A phenylalanine on one of the target's strands is the most distinctive residue of this site, lying beside a short loop of proline and serine. The target is apx1049, a de novo designed apixaban-binding protein, and its partner here is a helical minibinder of 79 residues. All the structures are models, and every verdict on binding reflects how a prediction rates the interface, with nothing measured.

Target sequence: SGGSSARIAKAKKLIYKLEKLWNARDNDGILKLFKDDAVFNLNGVPYKGKEAIKKVLESAPKAKYKITKIDIKIVGNEIIVNVDVLATGPSGFTLKVKSTITFDEDMKITSYEVNLEGS

Starting binder sequence: MSEEERELLEEFLRYVRETLAAMRREVEAHLASPPPGSDAALERVARFLFGSFGRMDARHAEYRRRLAAIRRRHGLPPA

The two are predicted to dock like this:
């Protein structure tokens, strides 16, 4: 295992990889980062397991995503990353998105929360 | 204020009013719909939330088209 510094560096690298994968609409690439029993949460609604998560990813709109803030915390054996993202549609319509992503000891995603602006 | 400035401002206000009215109608329609079975209900919620972004982008695109039309009438380049 690497020390805390190495795991933080890897978490940051994975967050930028996620940005690239979302922008490329590479849902299979995104899913590979998840544990089999991970939970994706969209505005409080949980989608458990890769089968359910895949369907949610397939419903995502056309948008370009840009990370504007990353905050990384170590909590026990997990790493919790809070990410601020701008989602911009083809017409230039822009929405602020807040995400919280949890990585386990093996640097797999166990929880991925997304909160869209609005309700 | 010039005629061009007035027309651009009026179009912005129309865009805001139409967007807010559409959002209200869409939420009300979603809440009035009976939910399907459990797995389908979760998928419908995701489609509604993500679909809302796409509908707002489409309304924004129409607004930009209307602004471009106003600017053309006044001999200006598109925005």
């Amino acid at each position: 295992s690497g020390g805390s510094s190495a795991r933080i560096a890897k978490a940051k690298k994975l967050i930028y990889k996620l940005e690239k994968l979302w922008n490329a609409r590479d849902n299979d690439g995104i899913l590979k980062l998840f544990k089999d029993d991970a939970v994706f949460n969209l505005n409080g609604v949980p989608y458990k397991g890769k089968e359910a998560i895949k369907k949610v990813l397939e419903s995502a709109p056309k948008a370009k995503y840009k990370i504007t803030k990353i905050d990384i915390k170590i909590v026990g054996n997990e790493i919790i990353v809070n990410v601020d993202v701008l989602a911009t549609g083809p017409s230039g319509f822009t929405l602020k998105v807040k995400s919280t992503i949890t990585f386990d000891e093996d640097m797999k995603i166990t929880s991925y929360e997304v909160n869209l602006e609005g309700s | 204020m010039s005629e061009e400035e007035r027309e651009l401002l009026e179009e912005f206000l129309r865009y805001v009013r139409e967007t807010l009215a559409a959002m209200r109608r869409e939420v009300e329609a979603h809440l009035a719909s009976p939910p399907p079975g459990s797995d389908a209900a979760l998928e419908r919620v995701a489609r509604f939330l993500f679909g809302s972004f796409g509908r707002m982008d489409a309304r924004h695109a129409e607004y930009r088209r209307r602004l471009a039309a106003i600017r053309r009438r006044h001999g200006l380049p598109p925005a």

The binder's second helix runs from the target's Tyr47, past Lys55, Val56 and Pro61, to that phenylalanine, Phe93. Each mutant is made from the running best, initially the starting binder, and compared with it.

Q: What happens if the binder's leucine 42 goes to proline and arginine 64 to proline? Both are in the second helix, where Leu42 rests against the target's Tyr47 and hydrogen-bonds to it through its backbone, while Arg64 grazes the target's Ser91.

A: The pair is predicted to weaken binding, and the model cannot place the mutant with confidence. Proline lacks a backbone NH and tends to disrupt helices, a likely cause, though neither mutation can be blamed individually.

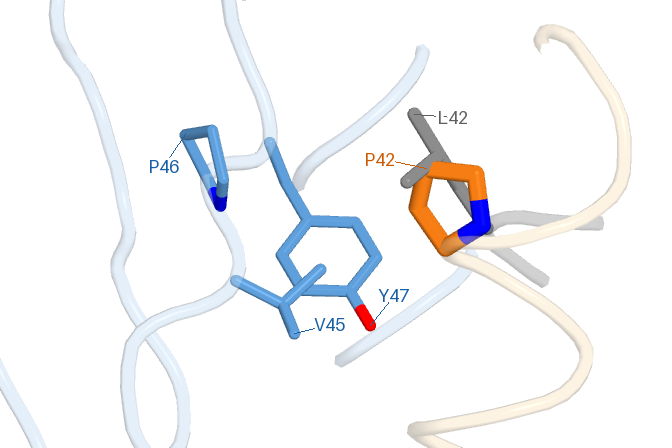
Leucine 42 to proline near the target's Val45, Pro46 and Tyr47, with the old side chain gray, the new one orange and target residues blue. Only one of the repeated predictions is pictured each time, with dashes for its possible hydrogen bonds; the description keeps to bonds found in a majority of the models.

Q: Suppose we change arginine 47 to lysine in the same helix, where the arginine only brushes the target's Ser59?

A: The mutant scores about level with the running best and is set aside. Lysine keeps both the positive charge and the faint contact, so the target probably sees little difference.

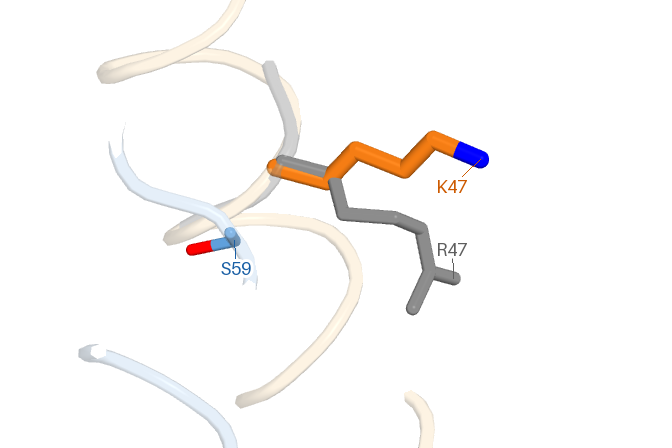
Arginine 47 to lysine beside the target's Ser59.

Q: What about leucine 49 to glutamate together with phenylalanine 50 to tyrosine? The binder's Leu49 lies against the target's Leu42 and Asn43, and Phe50 meets the target's Leu42, Val56, Ser59, Ala60, Pro61 and Leu116.

A: The calculation disfavors this mutant and finds no reliable arrangement for the complex. Putting a charge and a hydroxyl against a largely nonpolar surface may cost too much in lost hydration, but their shares cannot be separated.

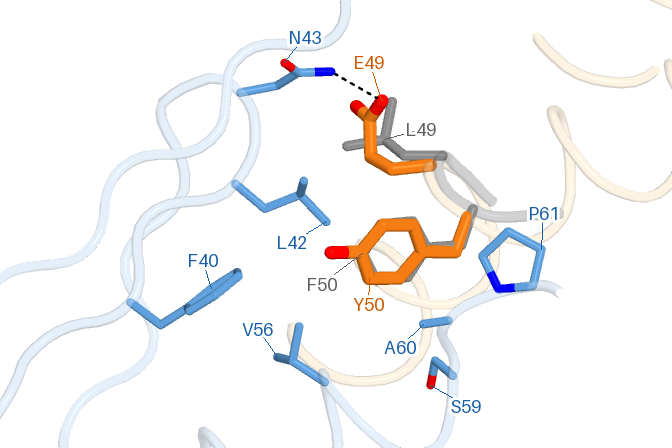
Leucine 49 to glutamate and phenylalanine 50 to tyrosine, with the target's Leu42, Asn43, Val56 and Pro61 among the residues drawn.

Q: The binder's Glu43 leans on the target's Lys55 and forms a salt bridge with it. What follows from glutamate 43 to leucine?

A: This is predicted to strengthen binding, and the mutant becomes the running best. Leucine gives up the salt bridge but stays against Lys55 and also reaches the target's Val56. An exposed ion pair is often worth little in water, and covering the lysine's hydrocarbon stem may be worth more.

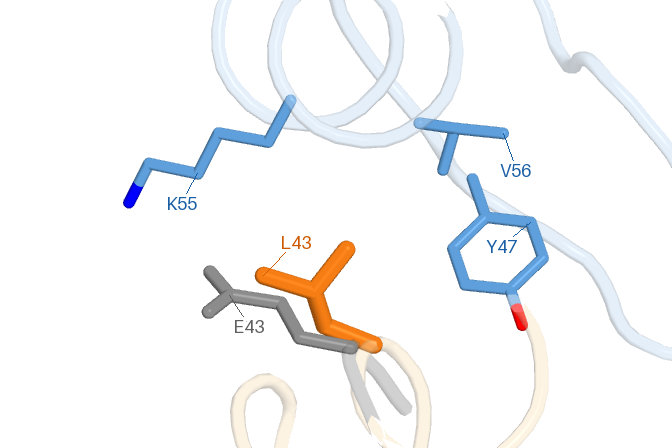
Glutamate 43 to leucine with the target's Tyr47, Lys55 and Val56.

Q: One turn along, the binder's Ala46 touches the target's Tyr47 and Val56, with a backbone hydrogen bond to the tyrosine. How does alanine 46 to methionine fare?

A: It is expected to hurt and is dropped. Methionine keeps those contacts and adds the target's Leu42 and Ser59, while the binder's Leu43 loses Val56. The helix may sit too close here to take a long side chain comfortably, however much that side chain touches.

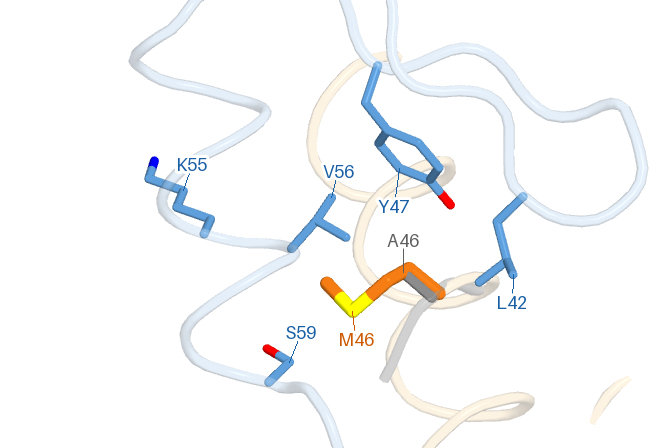
Alanine 46 to methionine among the target's Leu42, Tyr47, Lys55, Val56 and Ser59.

Q: And aspartate 39 to glutamate, near the start of the second helix, where the aspartate makes no lasting contact with the target?

A: Predicted binding is essentially unchanged, so Asp39 stays. The longer side chain does form a salt bridge with the target's Lys55. As at position 43, pairing charges with this lysine seems to bring little.

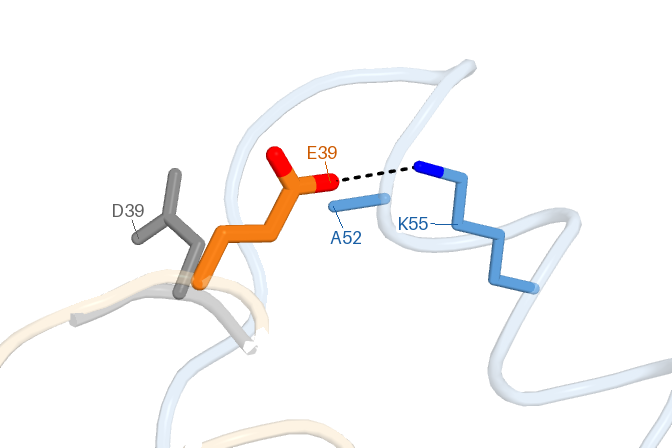
Aspartate 39 to glutamate near the target's Ala52 and Lys55.

Q: The binder's Phe50 spreads across the target's Leu42, Val56, Pro61, Leu116 and their neighbors. What does phenylalanine 50 to serine do?

A: It scores about the same, and the running best stands. Serine touches Pro61 and hydrogen-bonds to the backbone of the target's Ser59, while the binder's Leu49 reaches Leu116. Farther along, the binder's Asp57 gains hydrogen bonds to the backbone of the target's Gly92 and Phe93, and both Asp57 and the binder's His60 give up a bond to the target's Ser91. These adjustments may offset the missing ring, or the ring may matter less than its contacts suggest.

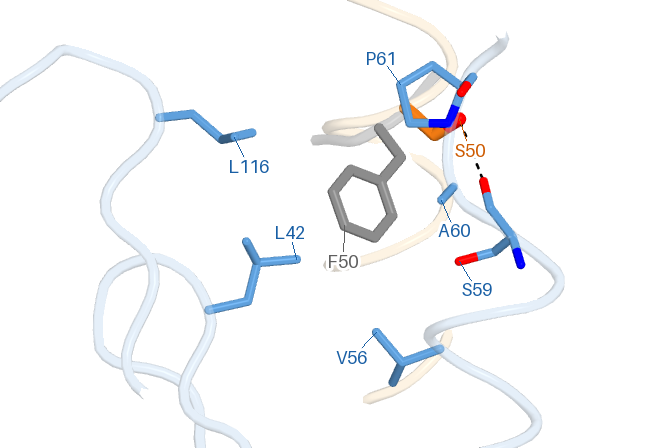
Phenylalanine 50 to serine with the target's Leu42, Val56, Ser59, Ala60, Pro61 and Leu116.

Q: Now take phenylalanine 53 to tyrosine. This binder ring sits among the target's Pro61, Ala63, Ala87, Thr88, Gly89, Phe93 and Leu95, so what does a hydroxyl change?

A: The mutant scores below the running best and is discarded. Tyrosine hydrogen-bonds to the backbone of Ala87, Gly89 and Phe93, but loses close packing with Ala63, Ala87 and Thr88. The pocket apparently fits a plain ring, and the new bonds may not repay the cost of burying a polar group.

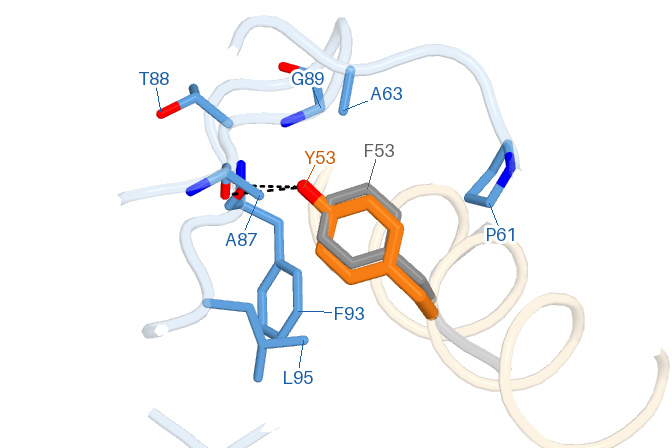
Phenylalanine 53 to tyrosine among the target's Pro61, Ala87, Gly89, Phe93 and Leu95.

Q: In the binder's first helix, Leu31 has no consistent contact with the target. What comes of leucine 31 to lysine?

A: The calculation favors it, making this the running best. Lysine stays clear of the target too. Elsewhere, the binder's Leu43 loses the target's Val56, and the hydrogen bonds of its Asp57 and His60 rearrange as they did with serine at position 50. Since that mutant gained nothing, the contacts do not explain this result. Lysine may simply suit an exposed position better.

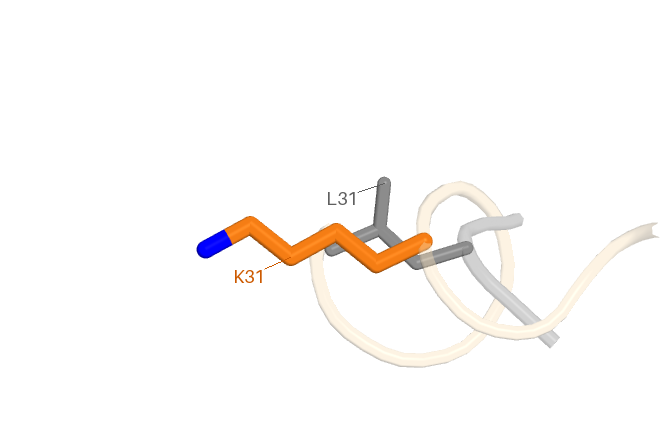
Leucine 31 to lysine, with the old binder laid onto the new pose and no target residue near enough to draw.

Q: What if we try phenylalanine 50 to leucine, replacing the ring that covers the target's surface around Leu42, Val56 and Pro61?

A: The prediction hardly moves, and Phe50 remains. Leucine touches only the target's Leu42, Ser59 and Pro61, and the binder's Leu49 slips off the target's Asn43. With serine also tolerated, this position seems not to need an aromatic ring.

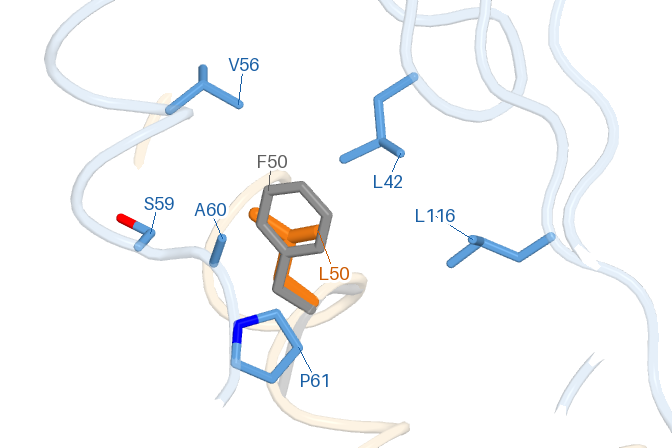
Phenylalanine 50 to leucine with the target's Leu42, Val56, Ser59, Ala60, Pro61 and Leu116.

Q: Farther down the second helix, Ala61 just skims the target's Ser91. How does alanine 61 to glutamate compare?

A: It is expected neither to help nor to hurt, and is not kept. Glutamate lies against Ser91 and hydrogen-bonds to it through its own backbone. Contacts at this rim probably do little more than replace water.

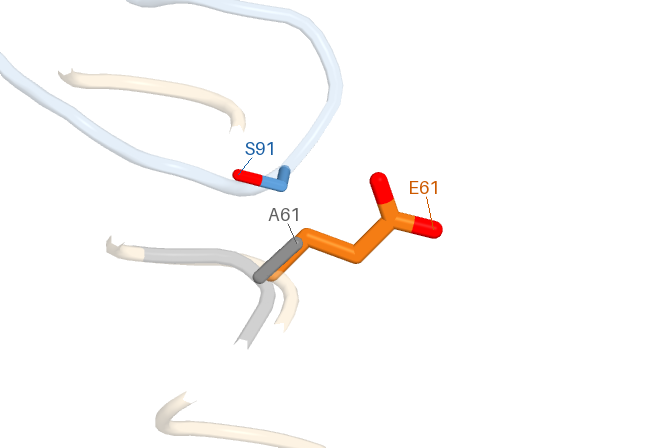
Alanine 61 to glutamate beside the target's Ser91.

Q: Back in the first helix, Val27 rests against the target's Glu117. Where does valine 27 to aspartate lead?

A: The mutant scores above the running best and takes its place. Aspartate holds no steady contact with the target, so no new interaction accounts for the gain. Perhaps a valine against a charged residue was a poor match, but the contacts leave the reason open.

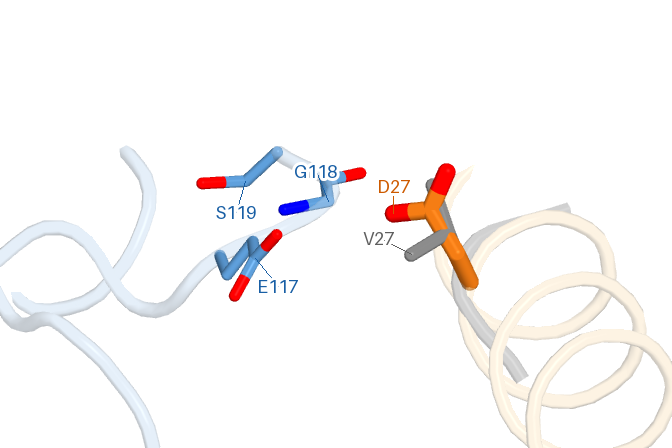
Valine 27 to aspartate near the target's Glu117, Gly118 and Ser119.

Q: Consider alanine 61 to lysine, again where the binder's alanine is at the edge of contact with the target's Ser91. Does the charge matter?

A: The calculation is indifferent, so alanine stays. Lysine settles against Ser91, but with neither charge making a difference, this position appears to contribute little.

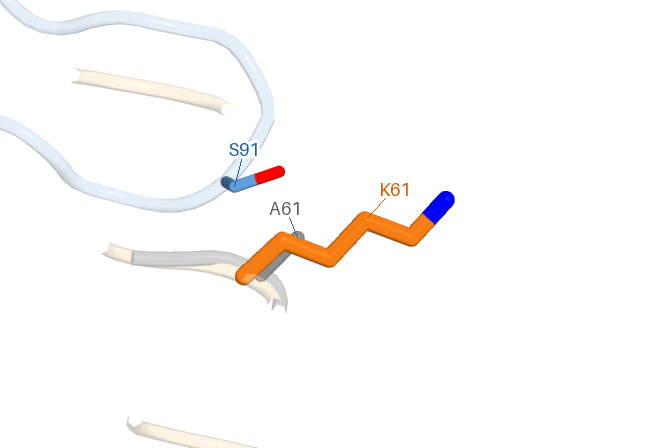
Alanine 61 to lysine beside the target's Ser91.

Q: What about leucine 42 to alanine combined with arginine 47 to lysine? The binder's Leu42 has its packing and backbone hydrogen bond with the target's Tyr47, and Arg47 lightly touches the target's Ser59.

A: Together they are expected to help, and both pass into the running best. Alanine retains both interactions with Tyr47, and lysine still grazes Ser59. The lysine was neutral alone in an earlier background, which points toward the alanine without proving it. A small, helix-friendly residue may let the backbone sit more easily against the tyrosine, whereas proline there may have distorted it.

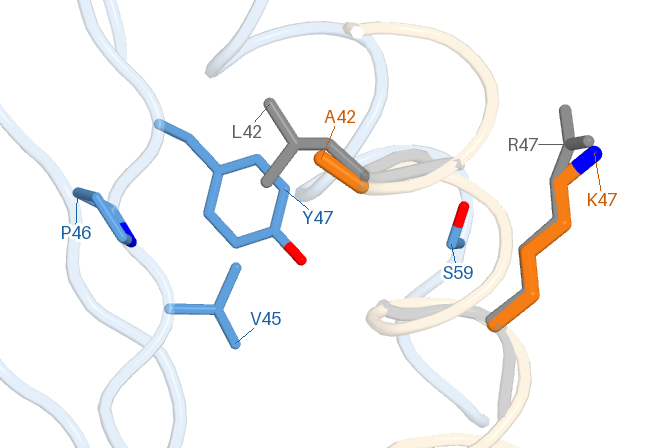
Leucine 42 to alanine and arginine 47 to lysine with the target's Val45, Pro46, Tyr47 and Ser59.

Q: Late in the second helix, His74 has no regular contact with the target. What is the effect of histidine 74 to glutamine?

A: The mutant scores on a par with the running best and is left behind. Glutamine also stays off the target. The binder's Phe12 and Val16 replace its Met23 against the target's Phe93, and its Leu20 meets the target's Glu117. Hydrogen bonds from the binder's His30 to the target's Asn43, and from its Asp57 to the target's Gly92, disappear. These distant exchanges seem to balance out.

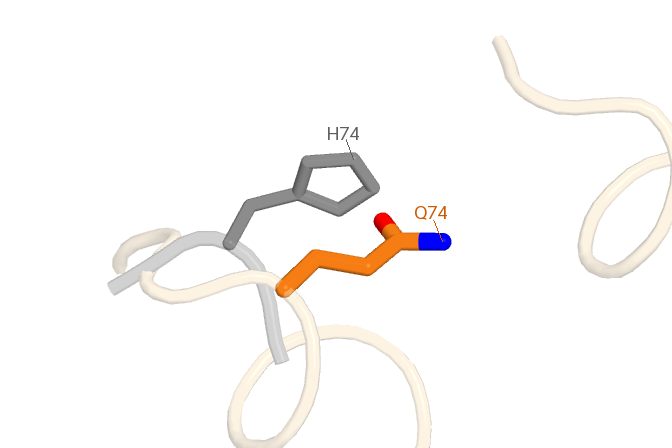
Histidine 74 to glutamine, with no target residue near enough to draw.

Q: The binder's Leu49 sits against the target's Leu42 and Asn43. What happens with leucine 49 to phenylalanine?

A: Binding is predicted to weaken, so leucine stays. The ring keeps both contacts and adds the target's Leu116, but it may be too bulky or rigid for the space. Together with the earlier mutant containing glutamate here, this suggests a preference for a medium-sized nonpolar side chain.

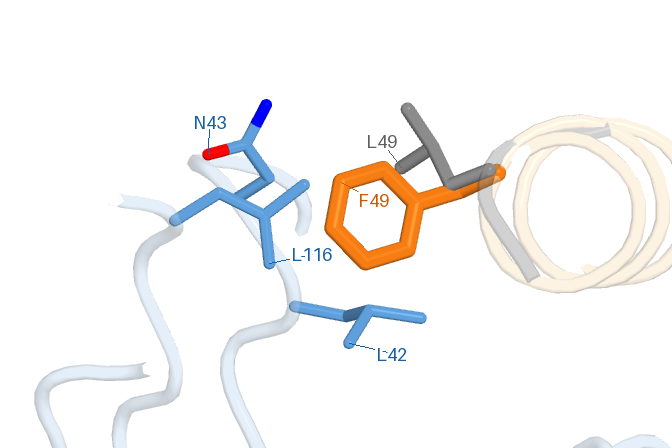
Leucine 49 to phenylalanine with the target's Leu42, Asn43 and Leu116.

The best design overall carries valine 27 to aspartate, leucine 31 to lysine, leucine 42 to alanine, glutamate 43 to leucine and arginine 47 to lysine. It scores far above the starting binder, and its interface is predicted with confidence.

Final binder sequence: MSEEERELLEEFLRYVRETLAAMRREDEAHKASPPPGSDAAALRVAKFLFGSFGRMDARHAEYRRRLAAIRRRHGLPPA

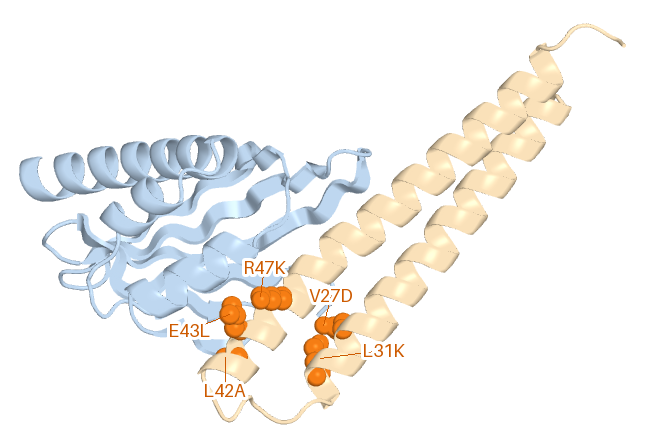
The whole final complex, with the target pale blue, the binder pale orange and side chains that differ from the start as orange spheres.

So what does this target want? The predictions favor a helix with small residues at binder positions 42 and 46, whose backbone hydrogen-bonds to the target's Tyr47. They favor leucine at 43 against the target's Lys55, leucine at 49 against its Leu42 and Asn43, and phenylalanine at 53 in the pocket by its Pro61, Phe93 and Leu95. The binder's Met56, Asp57 and His60 hold the target's Ser91 to Phe93 stretch with packing and hydrogen bonds, though none was varied. Positions 50 and 61 are forgiving, and charged residues are favored at 27 and 31, away from direct contact.

The predictions argue against extra bulk at 46 or 49 and a hydroxyl at 53. Less certainly, since these mutations came in pairs, they argue against prolines in the binding helix and against glutamate at 49 with tyrosine at 50. An added salt bridge or hydrogen bond is no guarantee of better predicted binding on this surface, where a comfortable fit appears to count for more.